Changes to a minibinder against a fungal DUF1857 protein

The target was a DUF1857-domain-containing protein from the sordariomyceta, possibly one domain of a longer chain. Its binding site combined a largely hydrophobic sheet surface with flanking helices and loops that carried polar and charged groups.

Target sequence: MVVIHLAYTTIVNPPGAQAILSHAQVWAGLERKARVPQDFVPVVETCEIHSETDNVITATVIFKADSAVAHARTIREVCTLSPPCRLDYAMEDGSTATNIISMGKGTTGDNELFLTFIFAWEHPQLVQGSDEAKEAEDQHKTVGGQTDAYRK

Starting design: MTKEEKEEKIEILVLSRAGAEEIIFTLKAIGGIAPISKEEREKAIEKYIKIYEEQEKEIEELYEELKKEE

The two are predicted to dock like this:
């Protein structure tokens, strides 16, 4: 197993919602998340932005060290903004994430907004990053066998 | 809270809820690869399900408040 591919779609304005978030509001929110992920993602402690040019944000995400598993894990990532509907994250371990705002047939009479997340996780990077794979074989059942609970 | 503040908070909550969904999905999908025990993984899933549900409720409450202001 080399790469794990996952895709997940959620509705932005669920059926019966009494307030409707617009496409532009969702896009602005995704742009903010790319720059300030710690306000959106509970496991993120902070984000250090290194550059922003031509709709490309280079940053280092610092994960919280609130468990014994990983002490202050960091991931360098490149986020490419493709307004009005697409963000692509390329992470230093070779993993990717894509966020897509899409419209589809809904129950209201207007198109419904969806958020789609597409992931490709680099399994060889996880194996390569754990020469502890041999060590994890011996104590596979413990969190302390590998430090990378936050390598998503 | 002003209308603008409520709108900003909804944007944050919608995407934070999506982040919680992402974490739940990831924990379920990569189970055996993660460097955490099955029991800790299941506890984390339950924690993020609760976070998701709380955020969903808060989003609904803020939407109701905005509707009254319109």
């Amino acid at each position: 197993m080399v790469v794990i591919h996952l895709a997940y779609t959620t509705i932005v304005n669920p059926p019966g919602a009494q307030a409707i978030l617009s496409h532009a509001q969702v896009w602005a929110g995704l742009e903010r998340k790319a720059r300030v992920p710690q306000d959106f993602v509970p496991v993120v402690e902070t984000c250090e932005i290194h550059s922003e040019t031509d709709n490309v944000i280079t940053a280092t995400v610092i994960f919280k060290a609130d468990s014994a598993v990983a002490h202050a894990r960091t991931i360098r990532e490149v986020c490419t903004l493709s307004p009005p509907c697409r963000l692509d994250y390329a992470m230093e371990d070779g993993s990717t994430a894509t966020n897509i705002i899409s419209m589809g047939k809904g129950t209201t009479g207007d198109n419904e907004l969806f958020l789609t997340f597409i992931f490709a996780w680099e399994h060889p990077q996880l194996v390569q990053g754990s020469d502890e794979a041999k060590e994890a074989e011996d104590q596979h059942k413990t969190v302390g066998g590998q430090t990378d609970a936050y390598r998503k | 809270m002003t209308k603008e503040e409520k709108e900003e908070k909804i944007e944050i909550l919608v995407l934070s809820r999506a982040g919680a969904e992402e974490i739940i999905f990831t924990l379920k999908a990569i189970g055996g690869i993660a460097p955490i025990s099955k029991e800790e993984r299941e506890k984390a899933i339950e924690k993020y399900i609760k976070i998701y549900e709380e955020q969903e409720k808060e989003i609904e409450e803020l939407y109701e408040e905005l509707k009254k202001e319109e």

The 70-residue binder met this site mainly with its first helix. All structures and outcomes here were computed, with no affinity measurements behind them. Each mutant was made from the working design, the best so far, and compared with it. Changes are always in the binder, and the residues contacted are the target's.

The first mutant, L15Q, replaced a leucine resting against the target's G29, L30 and F40. It ranked lower, and the model could not place it with confidence. A polar amide probably suited this hydrophobic patch poorly.

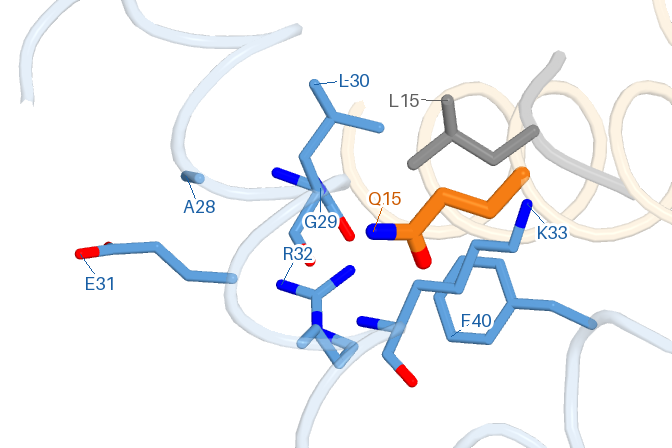
L15Q laid onto the earlier pose near target G29, L30 and F40, with the old side chain gray, the new one orange and target residues blue. These views use one predicted model apiece and draw its polar contacts as dashes; some don't hold up in repeat predictions, and the text doesn't count them.

F25Q removed a ring lying against the target's Y8, while K67G altered a second-helix residue with no steady contact. The mutant was less likely to bind, by the model, and its pose was uncertain. Lost aromatic packing or a glycine-weakened helix could have been responsible.

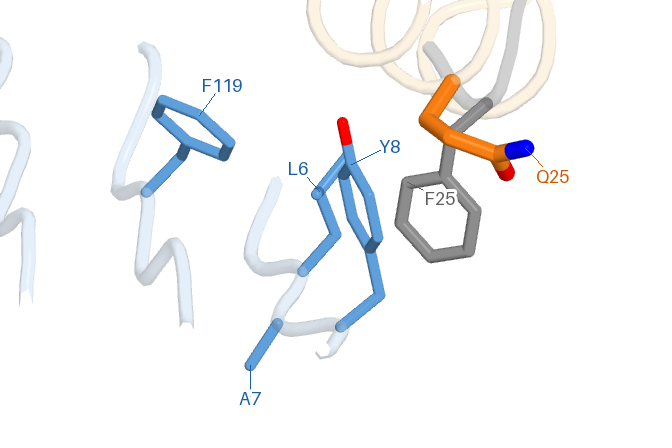
F25Q with target L6, Y8 and F119.

E21Q came with I23L. E21 had touched the target's Y8 and hydrogen-bonded to T10, whereas I23 had no regular partner. This pair ranked lower and gave no reliable pose. An amide accepts hydrogen bonds less strongly than a carboxylate, which may have mattered.

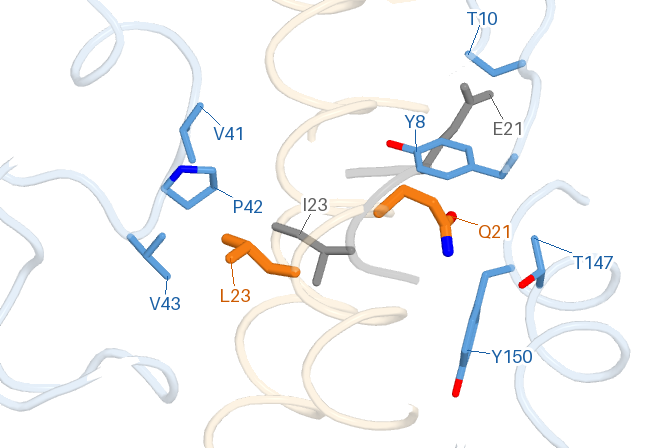
E21Q and I23L with target Y8, T10, P42 and V43.

E11D shortened a glutamate that touched the target's L21 and Q25 and formed a salt bridge with R32. The mutant ranked far higher and became the working design. In a shifted pose, D11 kept L21 and hydrogen-bonded to Q25, giving up the salt bridge, while binder I12 reached R32. The shorter side chain probably let the helix seat better.

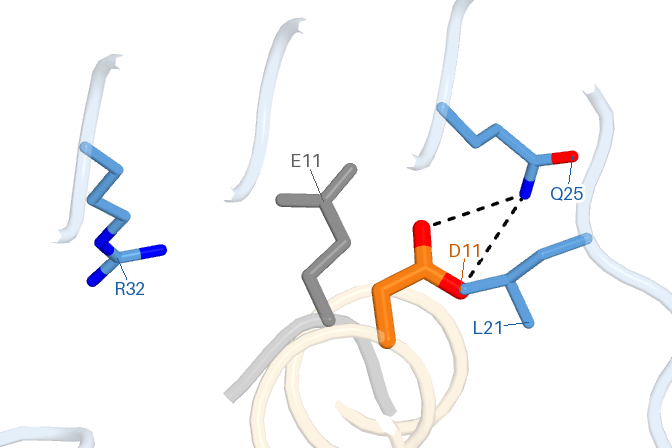
E11D with target L21, Q25 and R32.

E21Y and A29L replaced a glutamate now hydrogen-bonded to the target's Y8 and T10, and an alanine that grazed L6. Predicted binding became far less likely, with no dependable pose. The loss of the carboxylate was again a suspect, although leucine could also have caused crowding.

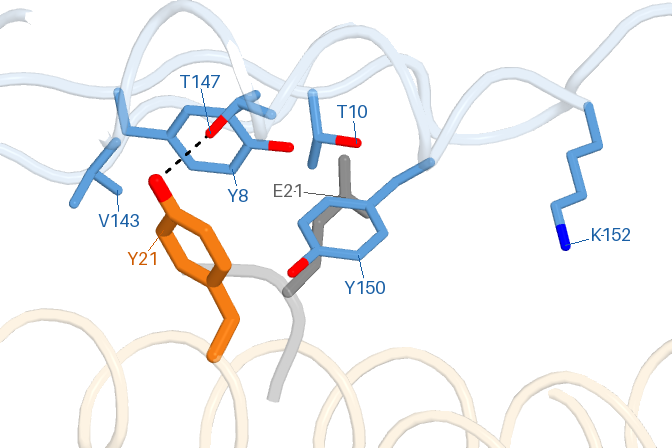
E21Y with target Y8, T10 and Y150.

F25W enlarged the ring against the target's Y8, and E60Q neutralized a residue that brushed Q18. The mutant ranked far lower. Both contacts survived in a shifted pose, so they did not explain the drop; the larger ring may have fitted less well.

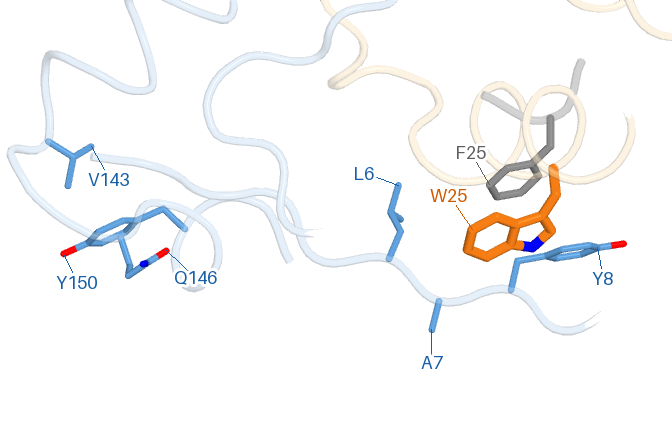
F25W with target L6, Y8 and Y150.

I23V trimmed a residue that just reached the target's Y150, and Y52P replaced one with no steady contact. By the model, this mutant was far less likely to bind, and its placement was unresolved. Proline, which cannot donate a backbone hydrogen bond, plausibly disrupted the second helix.

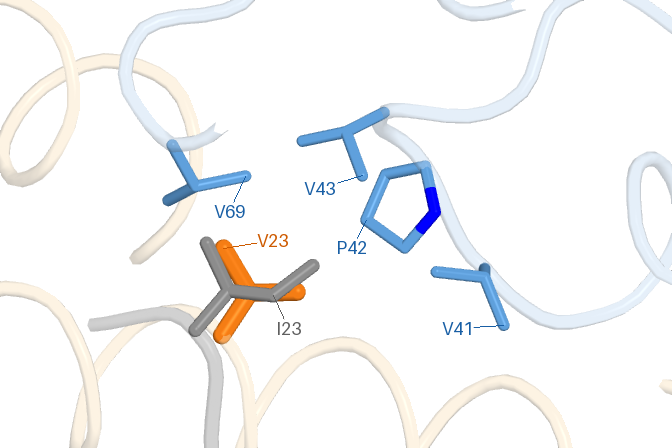
I23V with target V41, P42 and V43.

V14E put an acid where valine had leaned on the target's L21. It ranked far lower, with no trustworthy pose. Burying a charge against leucine probably cost water contacts that nothing repaid.

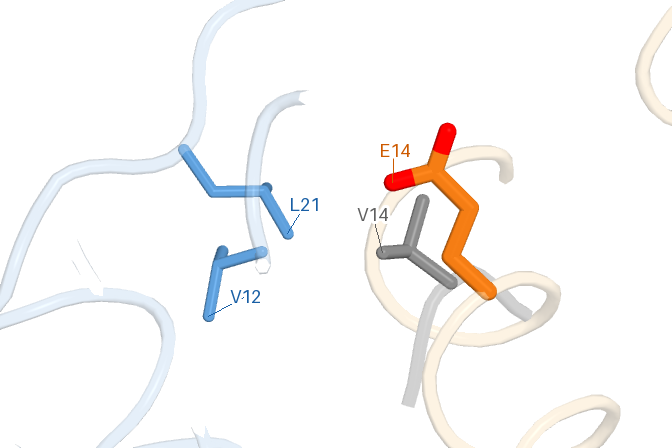
V14E with target V12 and L21.

A18I enlarged an alanine against the target's F117, and E21R reversed the charge beside Y8 and T10. The ranking fell a long way. The pose moved, with I18 still on F117 and R21 still hydrogen-bonded to Y8 and T10, but R21 now lay near the target's R151. Repulsion between the arginines was a likely contributor, perhaps alongside the bulk of I18.

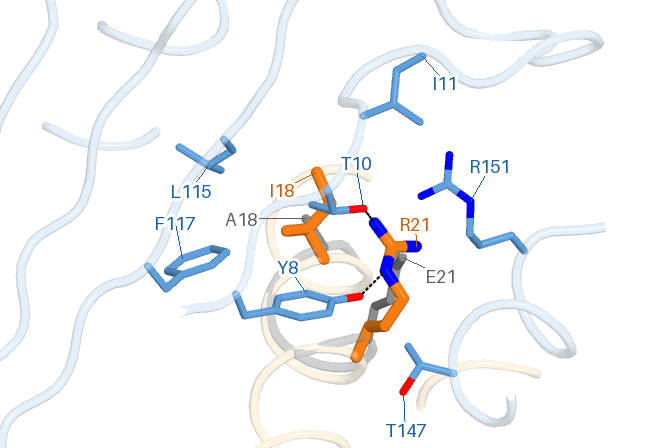
A18I and E21R with target Y8, T10, F117 and R151.

D11E restored glutamate where aspartate had engaged the target's L21 and Q25, and K28Y changed a lysine without a steady partner. The mutant ranked far lower and could not be placed reliably. Undoing the earlier gain at position 11 could alone have accounted for this.

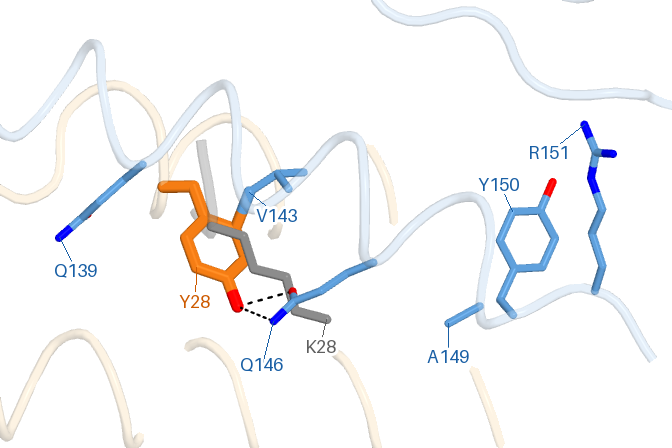
K28Y with target V143, Q146 and Y150.

G19D and A29T enlarged two residues in faint contact with the target's F117 and L6, respectively. This mutant was more likely to bind, by the model, and both changes were carried forward. As the pose adjusted, D19 formed a salt bridge with the target's K33, while T29 only skimmed L6 and H140. The new charge pair was the more evident explanation, though neither change was tested alone.

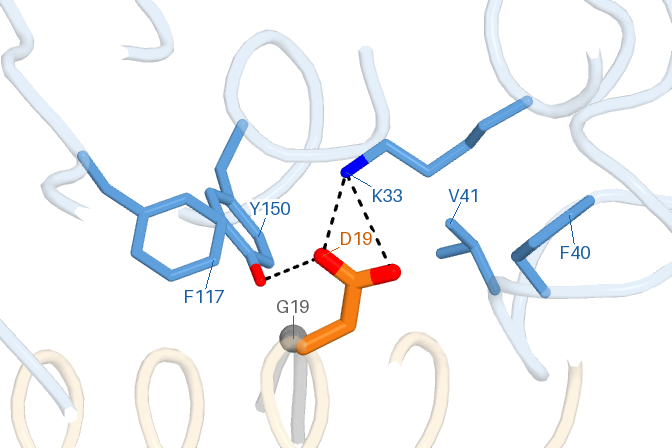
G19D with target K33, F40 and F117.

E8K reversed a charge paired with the target's R32, and D11S removed the carboxylate beside L21 and Q25. Together they ranked lower. In the altered pose, K8 faced R32 with a like charge, and S11 kept L21 but lost the bond to Q25. Either could have weakened the predicted binding.

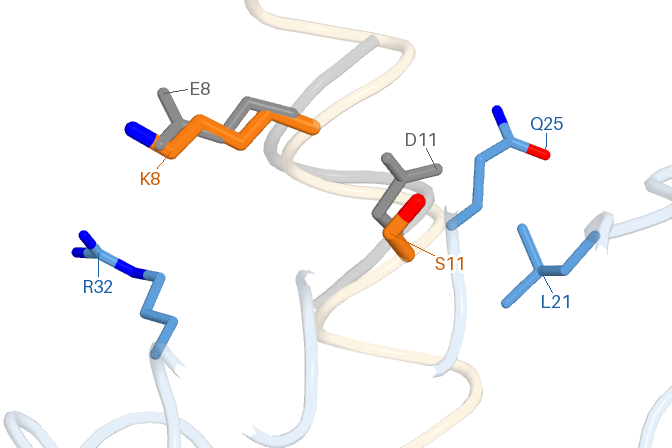
E8K and D11S with target L21, Q25 and R32.

A18Y put a ring in place of the alanine against the target's F117, while Y63Q removed one from Q18 and A19. The model judged binding less likely. Y18 added contacts with the target's T10, V12 and L115, including a hydrogen bond to the V12 backbone, and Q63 bonded to the Q18 backbone. However, binder D11 lost L21, suggesting that the added bulk displaced the helix.

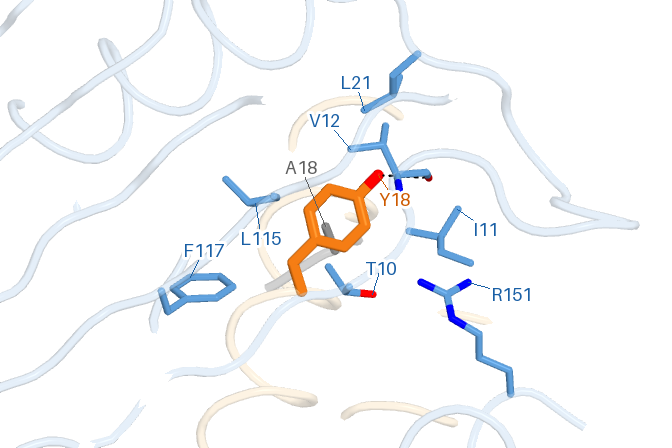
A18Y with target T10, V12, L115 and F117.

G32N and E60R changed residues that only brushed the target's H123 and Q18, respectively. The mutant ranked about the same and was not kept. The pose shifted, but N32 found no steady partner and R60 stayed marginal, so both positions seemed peripheral.

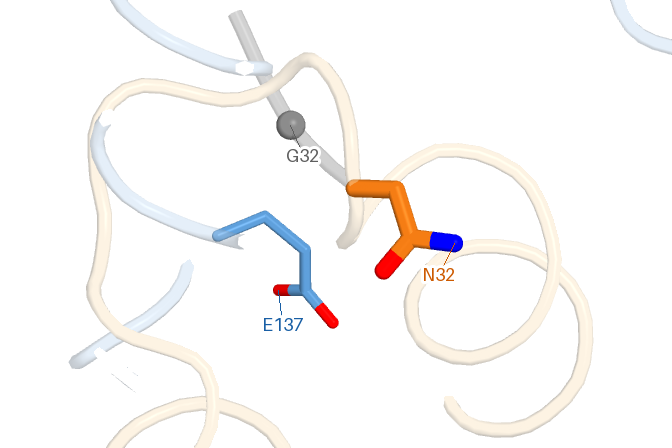
G32N with target E137, the old binder laid onto the new pose.

R41H and I59V lay in the second helix, where R41 had no regular contact and I59 grazed the target's A19. This mutant ranked lower. The pose moved, but the new residues touched no more or less than the old, leaving the decline unexplained.

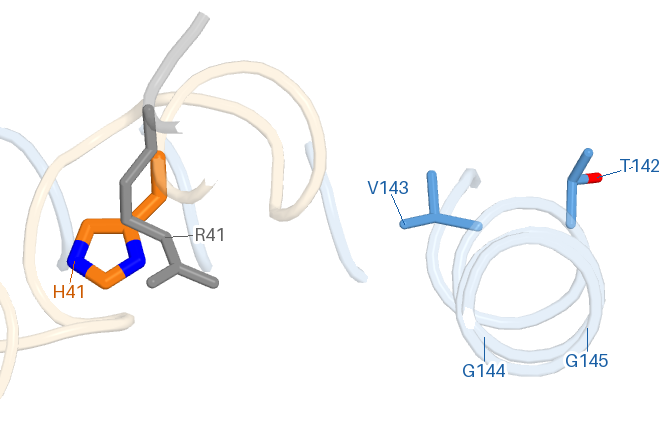
R41H with target T142, V143 and G144.

Y63H and E64L replaced a tyrosine against the target's Q18 and A19 and a glutamate just within reach of Q18. The ranking was essentially unchanged, and the working design stayed. H63 retained only Q18 and L64 had no steady contact, suggesting that this edge contributed little.

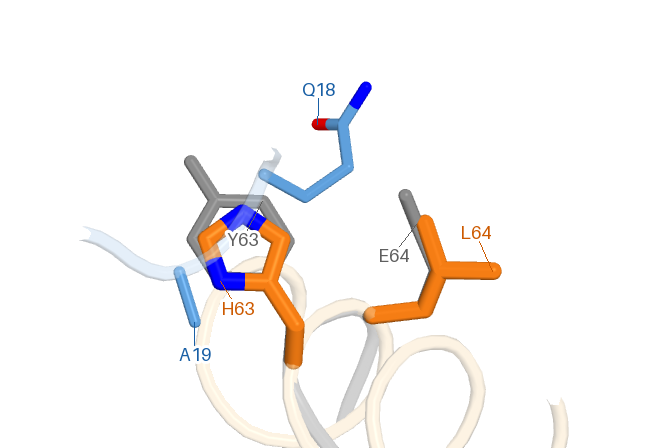
Y63H and E64L with target Q18 and A19.

L15A shrank the leucine against the target's G29 and F40, and E22Q neutralized a glutamate among Y8, F117 and F119. The mutant was far less likely to bind, by the model, and had no credible pose. As with L15Q, lost hydrophobic packing was a plausible cause, though E22Q may have shared in it.

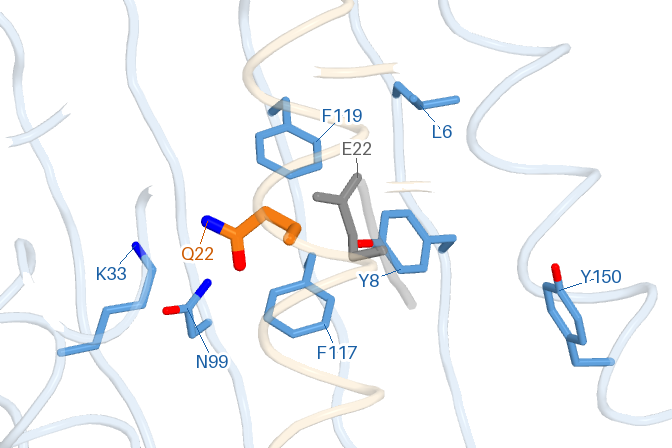
E22Q with target Y8, K33, F117 and F119.

A20T and A34F replaced two alanines without steady contacts, one in the first helix and one in the following loop. The mutant ranked higher and became the working design. F34 settled against the target's V69, H71 and W121, while T20 only brushed P42. In the shifted pose, binder D19 also reached V41 and F117, and binder I23 reached P42. The ring probably supplied much of the gain by covering unused surface, although it was not tested separately.

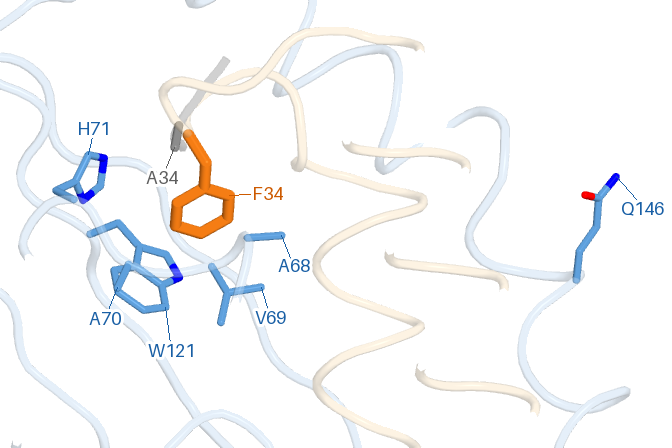
A34F with target V69, H71 and W121.

A18F enlarged the alanine against the target's F117, and T20V removed a hydroxyl near P42. The pair ranked lower. F18 reached T10, V12 and L115 as well, and V20 rested on P42, but binder D11, D19 and I23 lost the target's L21, F117 and V43, respectively. Extra bulk at position 18 again seemed to come at its neighbors' expense.

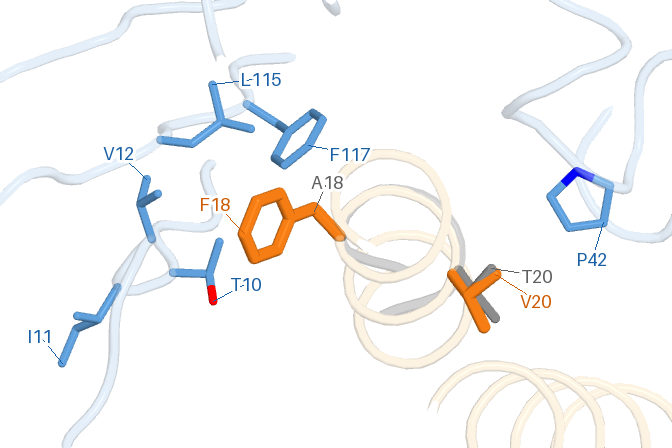
A18F and T20V with target V12, P42, L115 and F117.

The best design therefore carried E11D, G19D, A20T, A29T and A34F. It ranked far higher than the start, and its predicted interface was confident.

Final design: MTKEEKEEKIDILVLSRADTEEIIFTLKTIGGIFPISKEEREKAIEKYIKIYEEQEKEIEELYEELKKEE

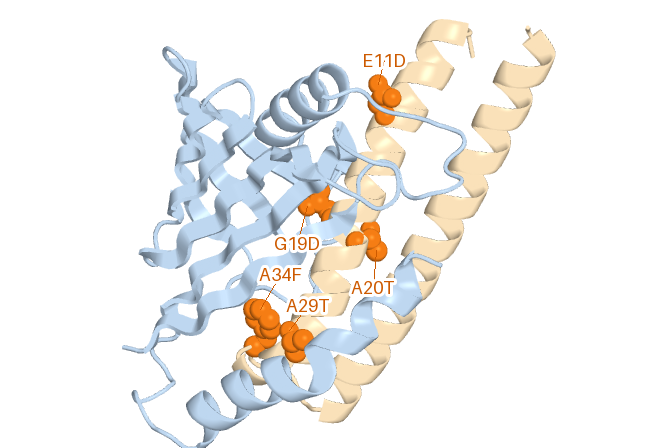
The final complex, with the target pale blue, the binder pale orange and the side chains that differ from the start as orange spheres.

The predictions favored a first helix with hydrophobic side chains at binder positions 14 and 15, against the target's L21 and F40, and a short acid at 11, beside Q25. Single changes supported these preferences. Paired changes suggested acids at binder positions 8 and 19 for the target's R32 and K33, glutamate at 21 for Y8 and T10, and glutamate at 22 among the sheet's aromatic residues. They also pointed to phenylalanine at 25, against the target's L6 and Y8, and at 34, against V69, H71 and W121.

The features to avoid, by the model, were polar side chains on the hydrophobic contacts, positive charges facing the target's R32 or R151, and probably proline within the second helix. Binder position 18 appeared best left small, since every mutant that enlarged it ranked lower, even when it touched more of the target.